The target is a bacterial 4-carboxymuconolactone decarboxylase.

Target sequence: MVTRKEFSPRDRSLITITALISTASFEQLQYHMSKAKENGLTKDEVVEAITQLAFYVGWPKAWSAFSAAQEVYKED

Starting nanobody, numbered sequentially along the chain: EVQLVESGGGLVRAGGSLRLSCAASLRTSSIRINIMGWFRQDPGKEREFVAAISGKDDLTSYPDSVKGRFTISKDNARNAVYLQMNNLKPEDTAVYYCAVWAYDRVNGRVPIYWGQGTQVTVSS

A model of the two together, with the target as the first chain:
């Protein structure tokens, strides 16, 4: 019996925070980034994702996203 | 921590070229440089983004105001970043700041470090 593929909660969280950063929805970003952490996204992975996004969504959005990551992952 | 030393600023006529350099000195091995870039600032205004380059990849980013005229490059062996500025215009006159977005793996912080700035003046 082959296990069916689906988006993991981790992948869904990455998609969600990417969308929130891209739309500058920063009120929601900290909550969903906390959920991403709970779903297994590490600080290194989130920092790399924001680094990638900075070159497409622009510096102001990336700045805000890094600030959210610093707060959400401060004990990591 | 990270210390940044800029050089290469000066006075140039419109249409001329300058190359800015910035060397980063890392005081601890826990710091990883994620993004290096350049900002500029007129007195009394907020700092304006000019160029960025990723620490790992060759990804670069420029605003429309400098695209095609400015080129950012890096030398990973020297932890250095360069800004080649061609076809300079009087509106490019500003203090140019080197900036580094770093990641400290030990304490998990994502600090940004700034240089002291170098003046670029473009005369008509």

All structures and outcomes here are computed predictions, made without laboratory measurement.

## Variant 1: S54F

Following S54F, the nanobody is predicted to bind less tightly than its parent, the best design so far (here, the starting sequence). Ser54, in CDR2, rests against the target's Phe55. A second phenyl ring might in principle stack there, but the variant has no reliable docked structure. A plausible reading is that the space suits a small side chain. The edit is dropped.

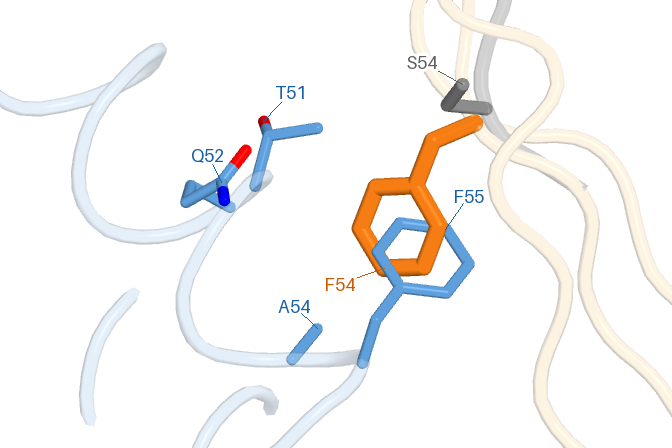
S54F near target Thr51, Gln52, Ala54 and Phe55, with the variant laid onto the parent's pose, the old side chain in gray, the new one in orange and target residues in blue. Throughout, dashed lines are the polar contacts of just the one model drawn; the discussion ignores those that don't recur across predictions.

## Variant 2: I35M/R105I

In the I35M/R105I variant, predicted binding is weaker than in the parent. Ile35, in CDR1, lies against the target's Thr51, Phe55 and Trp59, while Arg105, in CDR3, forms a salt bridge with target Asp44. Methionine replaces a compact, branched side chain with a flexible one, and isoleucine cannot pair with a carboxylate. Either could be costly, but the pose is uncertain and the effects cannot be separated. Neither edit is kept.

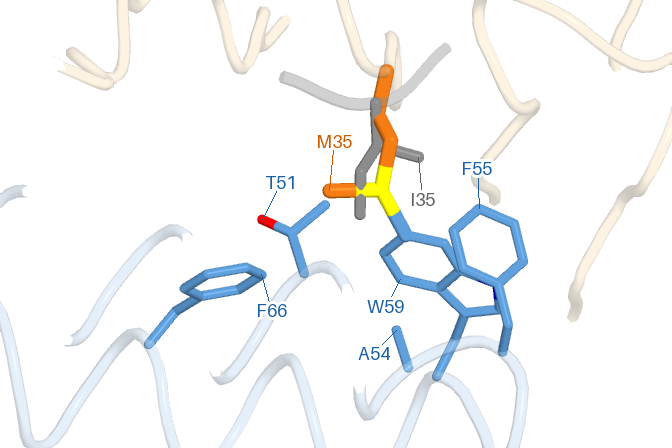
I35M beside target Thr51, Phe55, Trp59 and Phe66.

## Variant 3: I35Y

Swapping in I35Y is expected to leave the nanobody a weaker binder. Tyrosine brings a broad ring and a hydroxyl to the spot where isoleucine meets the target's Thr51, Phe55 and Trp59. No dependable pose emerges, so crowding is only an inference, but aromatic neighbours evidently do not guarantee room for another ring. Ile35 stays.

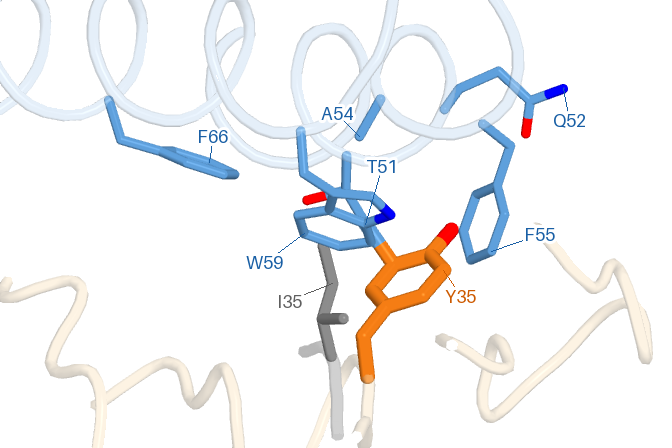
I35Y among target Thr51, Gln52, Phe55, Trp59 and Phe66.

## Variant 4: L59E

Applied to the parent, L59E is predicted to be detrimental to binding. The nanobody's Leu59, in CDR2, makes a nonpolar contact with target Phe55. The variant cannot be placed with confidence, but glutamate is probably a poor cover for that ring, because its charge is costly to withdraw from water. Leucine is retained.

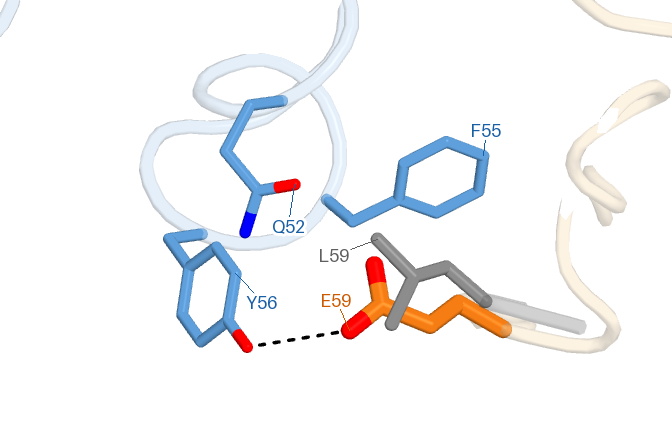
L59E near target Gln52, Phe55 and Tyr56.

## Variant 5: W101M

With W101M, modelled binding rises. Trp101, in CDR3, sits against three aromatic residues of the target, Trp59, Trp63 and Phe66, and methionine reaches all three. Elsewhere, the nanobody's Asn34 gains a hydrogen bond to target Thr51. A slim, flexible chain may fit among the rings more easily than a rigid indole, letting the neighbouring loop settle. This variant becomes the parent.

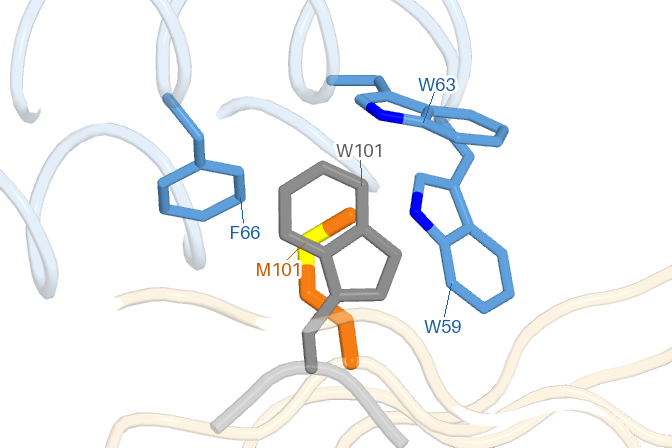
W101M with target Trp59, Trp63 and Phe66.

## Variant 6: I35N

The I35N variant shows far poorer predicted binding. Asparagine is not much smaller than isoleucine, but it offers a polar amide to the largely nonpolar patch formed by target Thr51, Phe55 and Trp59. With no trustworthy pose to inspect, the likely explanation is that the amide gives up water without finding hydrogen-bond partners. The edit is discarded.

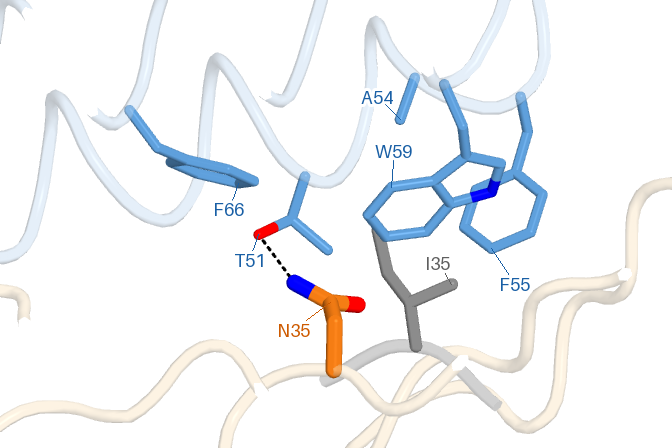
I35N near target Thr51, Phe55, Trp59 and Phe66.

## Variant 7: I112Q

Following I112Q, the nanobody is expected to bind more tightly. Ile112, in CDR3, leans on the target's Trp63, and glutamine preserves that contact. Its methylene groups can lie along a ring while its amide remains available for polar partners, although the contacts seen in this variant do not explain the gain. I112Q joins W101M in the parent.

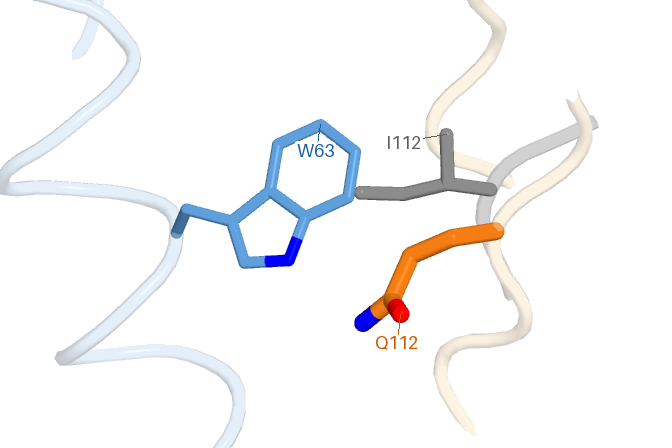
I112Q against target Trp63.

## Variant 8: D57G/P111S

In the D57G/P111S variant, the computed association is stronger than in the parent. Position 57, in CDR2, has no lasting contact with the target before or after. In CDR3, Pro111 also has none, and serine only grazes target Phe66 and Gln70.

The larger changes lie elsewhere. The nanobody's Ala99 now meets target Trp63, and its Val110 meets target Lys43 and Gln70. Meanwhile, its Ile35 loses contact with target Phe66, and its Phe39 with target Trp63. Both edits allow more backbone freedom, which may let the loops reseat, but neither can be credited alone. Both are carried forward.

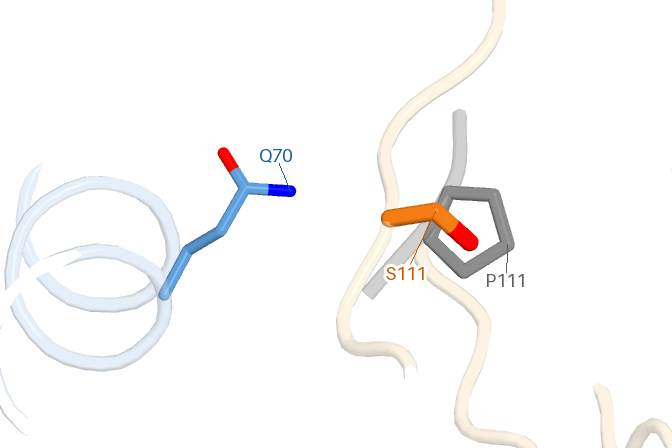
P111S, one of the two edits, near target Gln70.

## Variant 9: S111K

Swapping in S111K is predicted to weaken the binder. Serine's light touch on target Phe66 and Gln70 gives way to an equally marginal one on Trp63, and the lysine finds no salt bridge. The nanobody's Gln112 gains packing and a hydrogen bond with target Trp59, but its Ile35, Ala99 and Val110 lose their contacts with target Thr51, Trp63 and Lys43, respectively. The long, charged chain seems to shift the interface unfavorably. Ser111 stays.

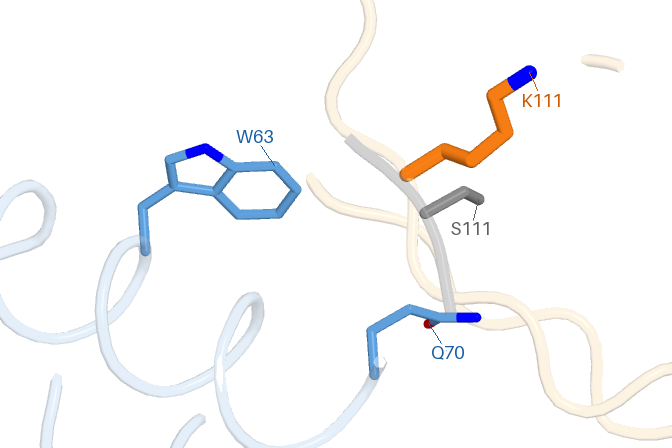
S111K with target Trp63 and Gln70.

## Variant 10: G37E

Applied to the parent, G37E is predicted to be severely detrimental. Gly37, in CDR1, only brushes the target's Trp59, and glutamate does no more. Yet the nanobody's Ala99 loses contact with that tryptophan, and both the backbone hydrogen bond from its Gly108 and the packing of its Val110 on target Lys43 disappear. Glycine may supply necessary empty space, where a charged side chain disturbs the seating of CDR3. The edit is not kept.

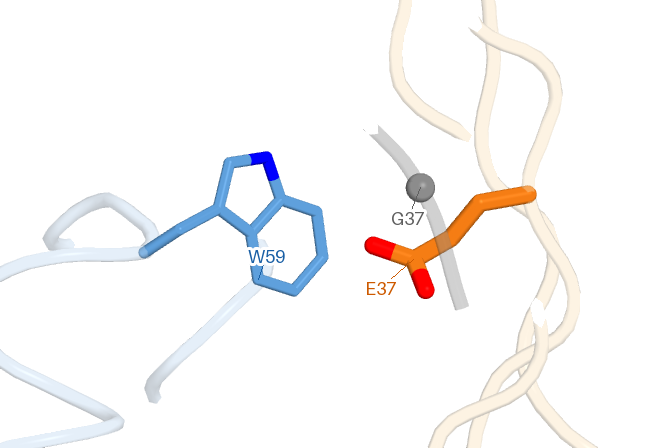
G37E beside target Trp59.

## Variant 11: S111V/Y113F

With S111V/Y113F, modelled binding holds about steady. Both CDR3 positions are peripheral: Val111 skims target Phe66, and Phe113 skims target Trp63 much as tyrosine does. The nanobody's Arg105 adds packing against target Asp44, while its Val110 loses contact with target Lys43. Neither hydroxyl appears essential, though opposing effects could be cancelling. The parent is unchanged.

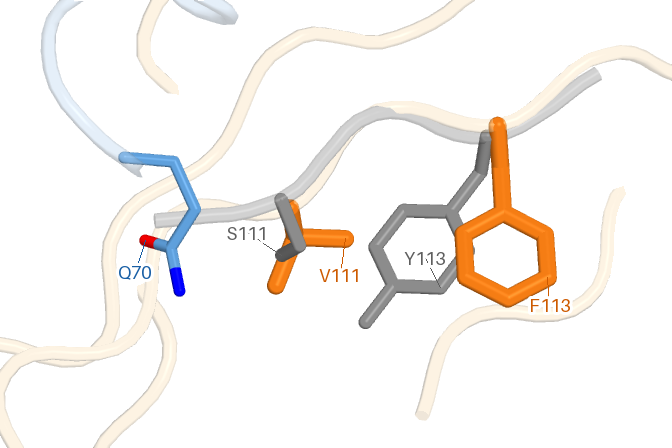
S111V/Y113F, shown with target Gln70.

## Variant 12: Q112L

The Q112L variant shows poorer computed binding. In the current parent, Gln112 lies against target Trp63 and Phe66 and hydrogen-bonds to both the backbone of Trp63 and Ser67. Leucine packs against target Trp59 and Trp63 but can form neither bond. The nanobody's Ile35, Ala99 and Tyr103 also lose packing on target Thr51, Trp63 and Lys43, respectively. Since glutamine outperforms both isoleucine and leucine here, its polar tip probably matters. Gln112 remains.

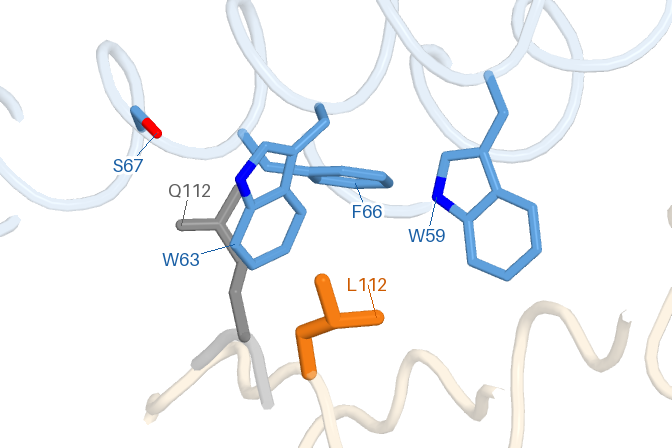
Q112L among target Trp59, Trp63, Phe66 and Ser67.

## Variant 13: A52Y

Following A52Y, the nanobody is predicted to bind less tightly. Ala52, in CDR2, tucks against target Phe55 and Trp59. Tyrosine keeps both contacts, adds target Gly58 and hydrogen-bonds to the backbone of target Trp59. Further away, the nanobody's Leu59, Arg109 and Val110 reach target Gln52, Gln70 and Val47, respectively.

However, framework residue Phe49 loses its hold on target Trp59 and Pro60, and the nanobody's Ala99 leaves target Trp63. The new contacts apparently do not repay the displacement of this central packing. Alanine is kept.

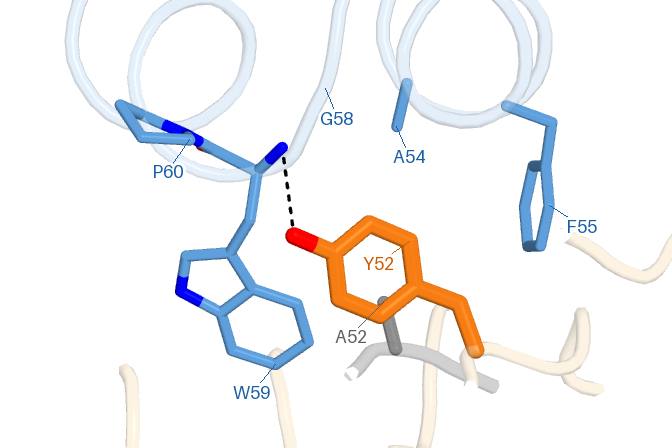
A52Y with target Phe55, Gly58, Trp59 and Pro60.

## Variant 14: Y103I

In the Y103I variant, binding is modelled as weaker than in the parent. Tyr103, in CDR3, spans the helical residues Lys43, Asp44 and Val47 of the target and hydrogen-bonds to Asp44. Isoleucine scarcely reaches any of them and has no hydroxyl. This partly charged surface seems to need both the reach of the ring and its polar end. Tyr103 stays.

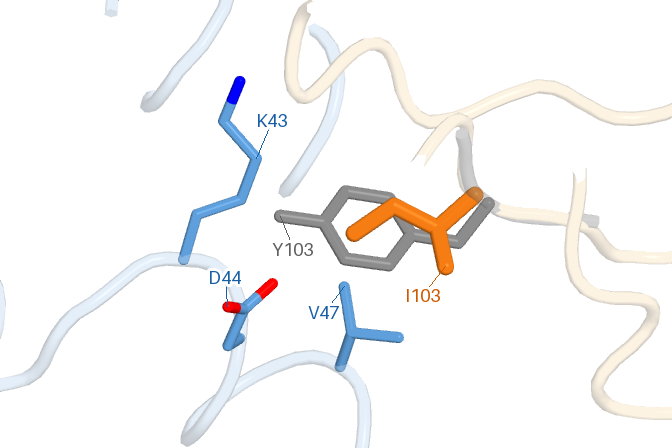
Y103I beside target Lys43, Asp44 and Val47.

## Variant 15: I35V

Swapping in I35V is predicted to make the nanobody a stronger binder. Valine, one carbon shorter, gives up the contact with target Thr51 but keeps Phe55 and Trp59. A lost contact does not itself explain a gain. Taken with the poorer results for tyrosine, asparagine and the methionine-containing double edit, it suggests a tight site that prefers a small, branched, nonpolar side chain. This variant becomes the parent.

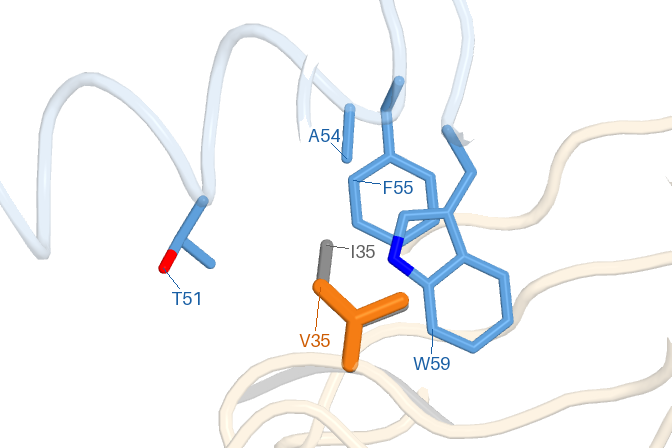
I35V near target Thr51, Ala54, Phe55 and Trp59.

## Variant 16: A52L

Applied to this parent, A52L is expected to be highly detrimental. Leucine touches target Phe55 and Trp59 just as alanine does. The nanobody's Leu59 gains contact with target Gln52, and its Gln112 and Trp114 engage target Trp59. As with A52Y, though, its Phe49 comes away from target Trp59 and Pro60, and its Ala99 from target Trp63. The same losses with two different side chains suggest that extra bulk here wedges the surfaces apart. The edit is dropped.

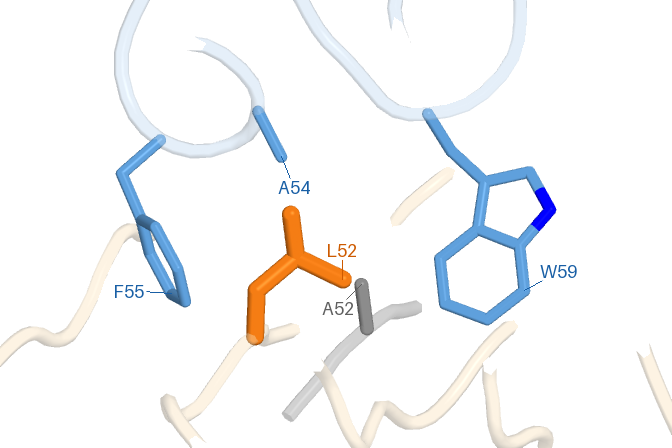
A52L against target Ala54, Phe55 and Trp59.

## Variant 17: A99L

With A99L, modelled binding drops sharply. Ala99, in CDR3, nestles against target Trp59 and Trp63, whereas the larger leucine merely grazes Trp63. The nanobody's Asn34, Phe49 and Val110 also lose packing on target Thr51, Pro60 and Lys43, respectively. Such scattered losses suggest that leucine does not fit and shifts the whole binding face. Ala99 is retained.

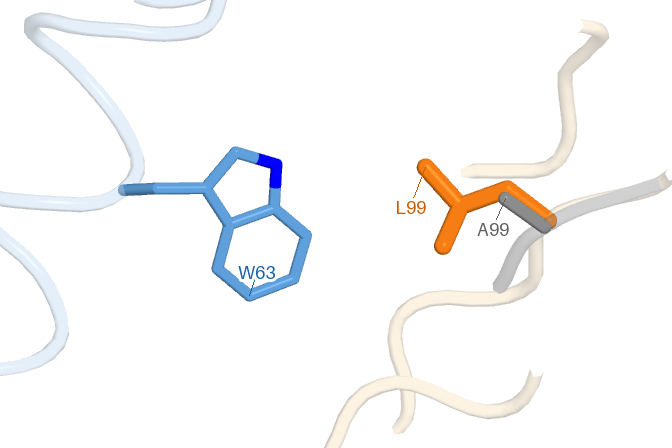
A99L near target Trp63, with the parent laid onto the variant's pose.

## What the target asks of a binder

The best design carries I35V/D57G/W101M/P111S/I112Q. It is predicted to bind far better than the starting nanobody, and its interface is modelled with confidence.

Final sequence: EVQLVESGGGLVRAGGSLRLSCAASLRTSSIRINVMGWFRQDPGKEREFVAAISGKGDLTSYPDSVKGRFTISKDNARNAVYLQMNNLKPEDTAVYYCAVMAYDRVNGRVSQYWGQGTQVTVSS

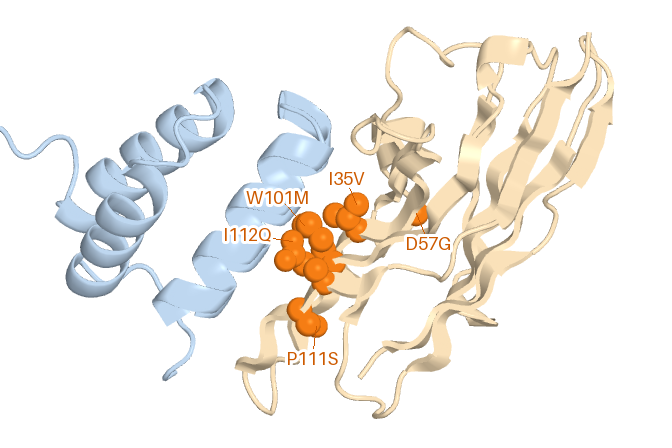
The final complex, with the target in pale blue, the nanobody in pale orange and the side chains that differ from the start as orange spheres.

The interface centres on the target's helical aromatic residues Phe55, Trp59, Trp63 and Phe66. The predictions favor meeting these rings with modest side chains on the nanobody: alanine at 52 and 99, valine at 35, serine at 54, flexible methionine at 101 and nonpolar leucine at 59, with glycine left at 37. Framework residues Phe39, Phe49 and Trp114, never edited here, provide the larger surfaces against target Trp59, Pro60 and Trp63.

Around this core, the predictions favor polar groups with definite partners. The nanobody's Tyr103 hydrogen-bonds to target Asp44, and its Gln112 to target Ser67 and the Trp63 backbone. The best design also retains the Arg105 salt bridge to target Asp44, the Asn34 hydrogen bond to target Thr51, and backbone bonds from Gly108 and Val110 to target Lys43 and Gln70, though none of these is tested in isolation.

The predictions disfavor added bulk at nanobody positions 35, 52, 54 and 99, asparagine at 35, charge at 37, 59 and 111, and purely aliphatic side chains at 103 and 112. Overall, they favor a binder that leaves room for the target's rings, even over one that gains new contacts by displacing that close fit.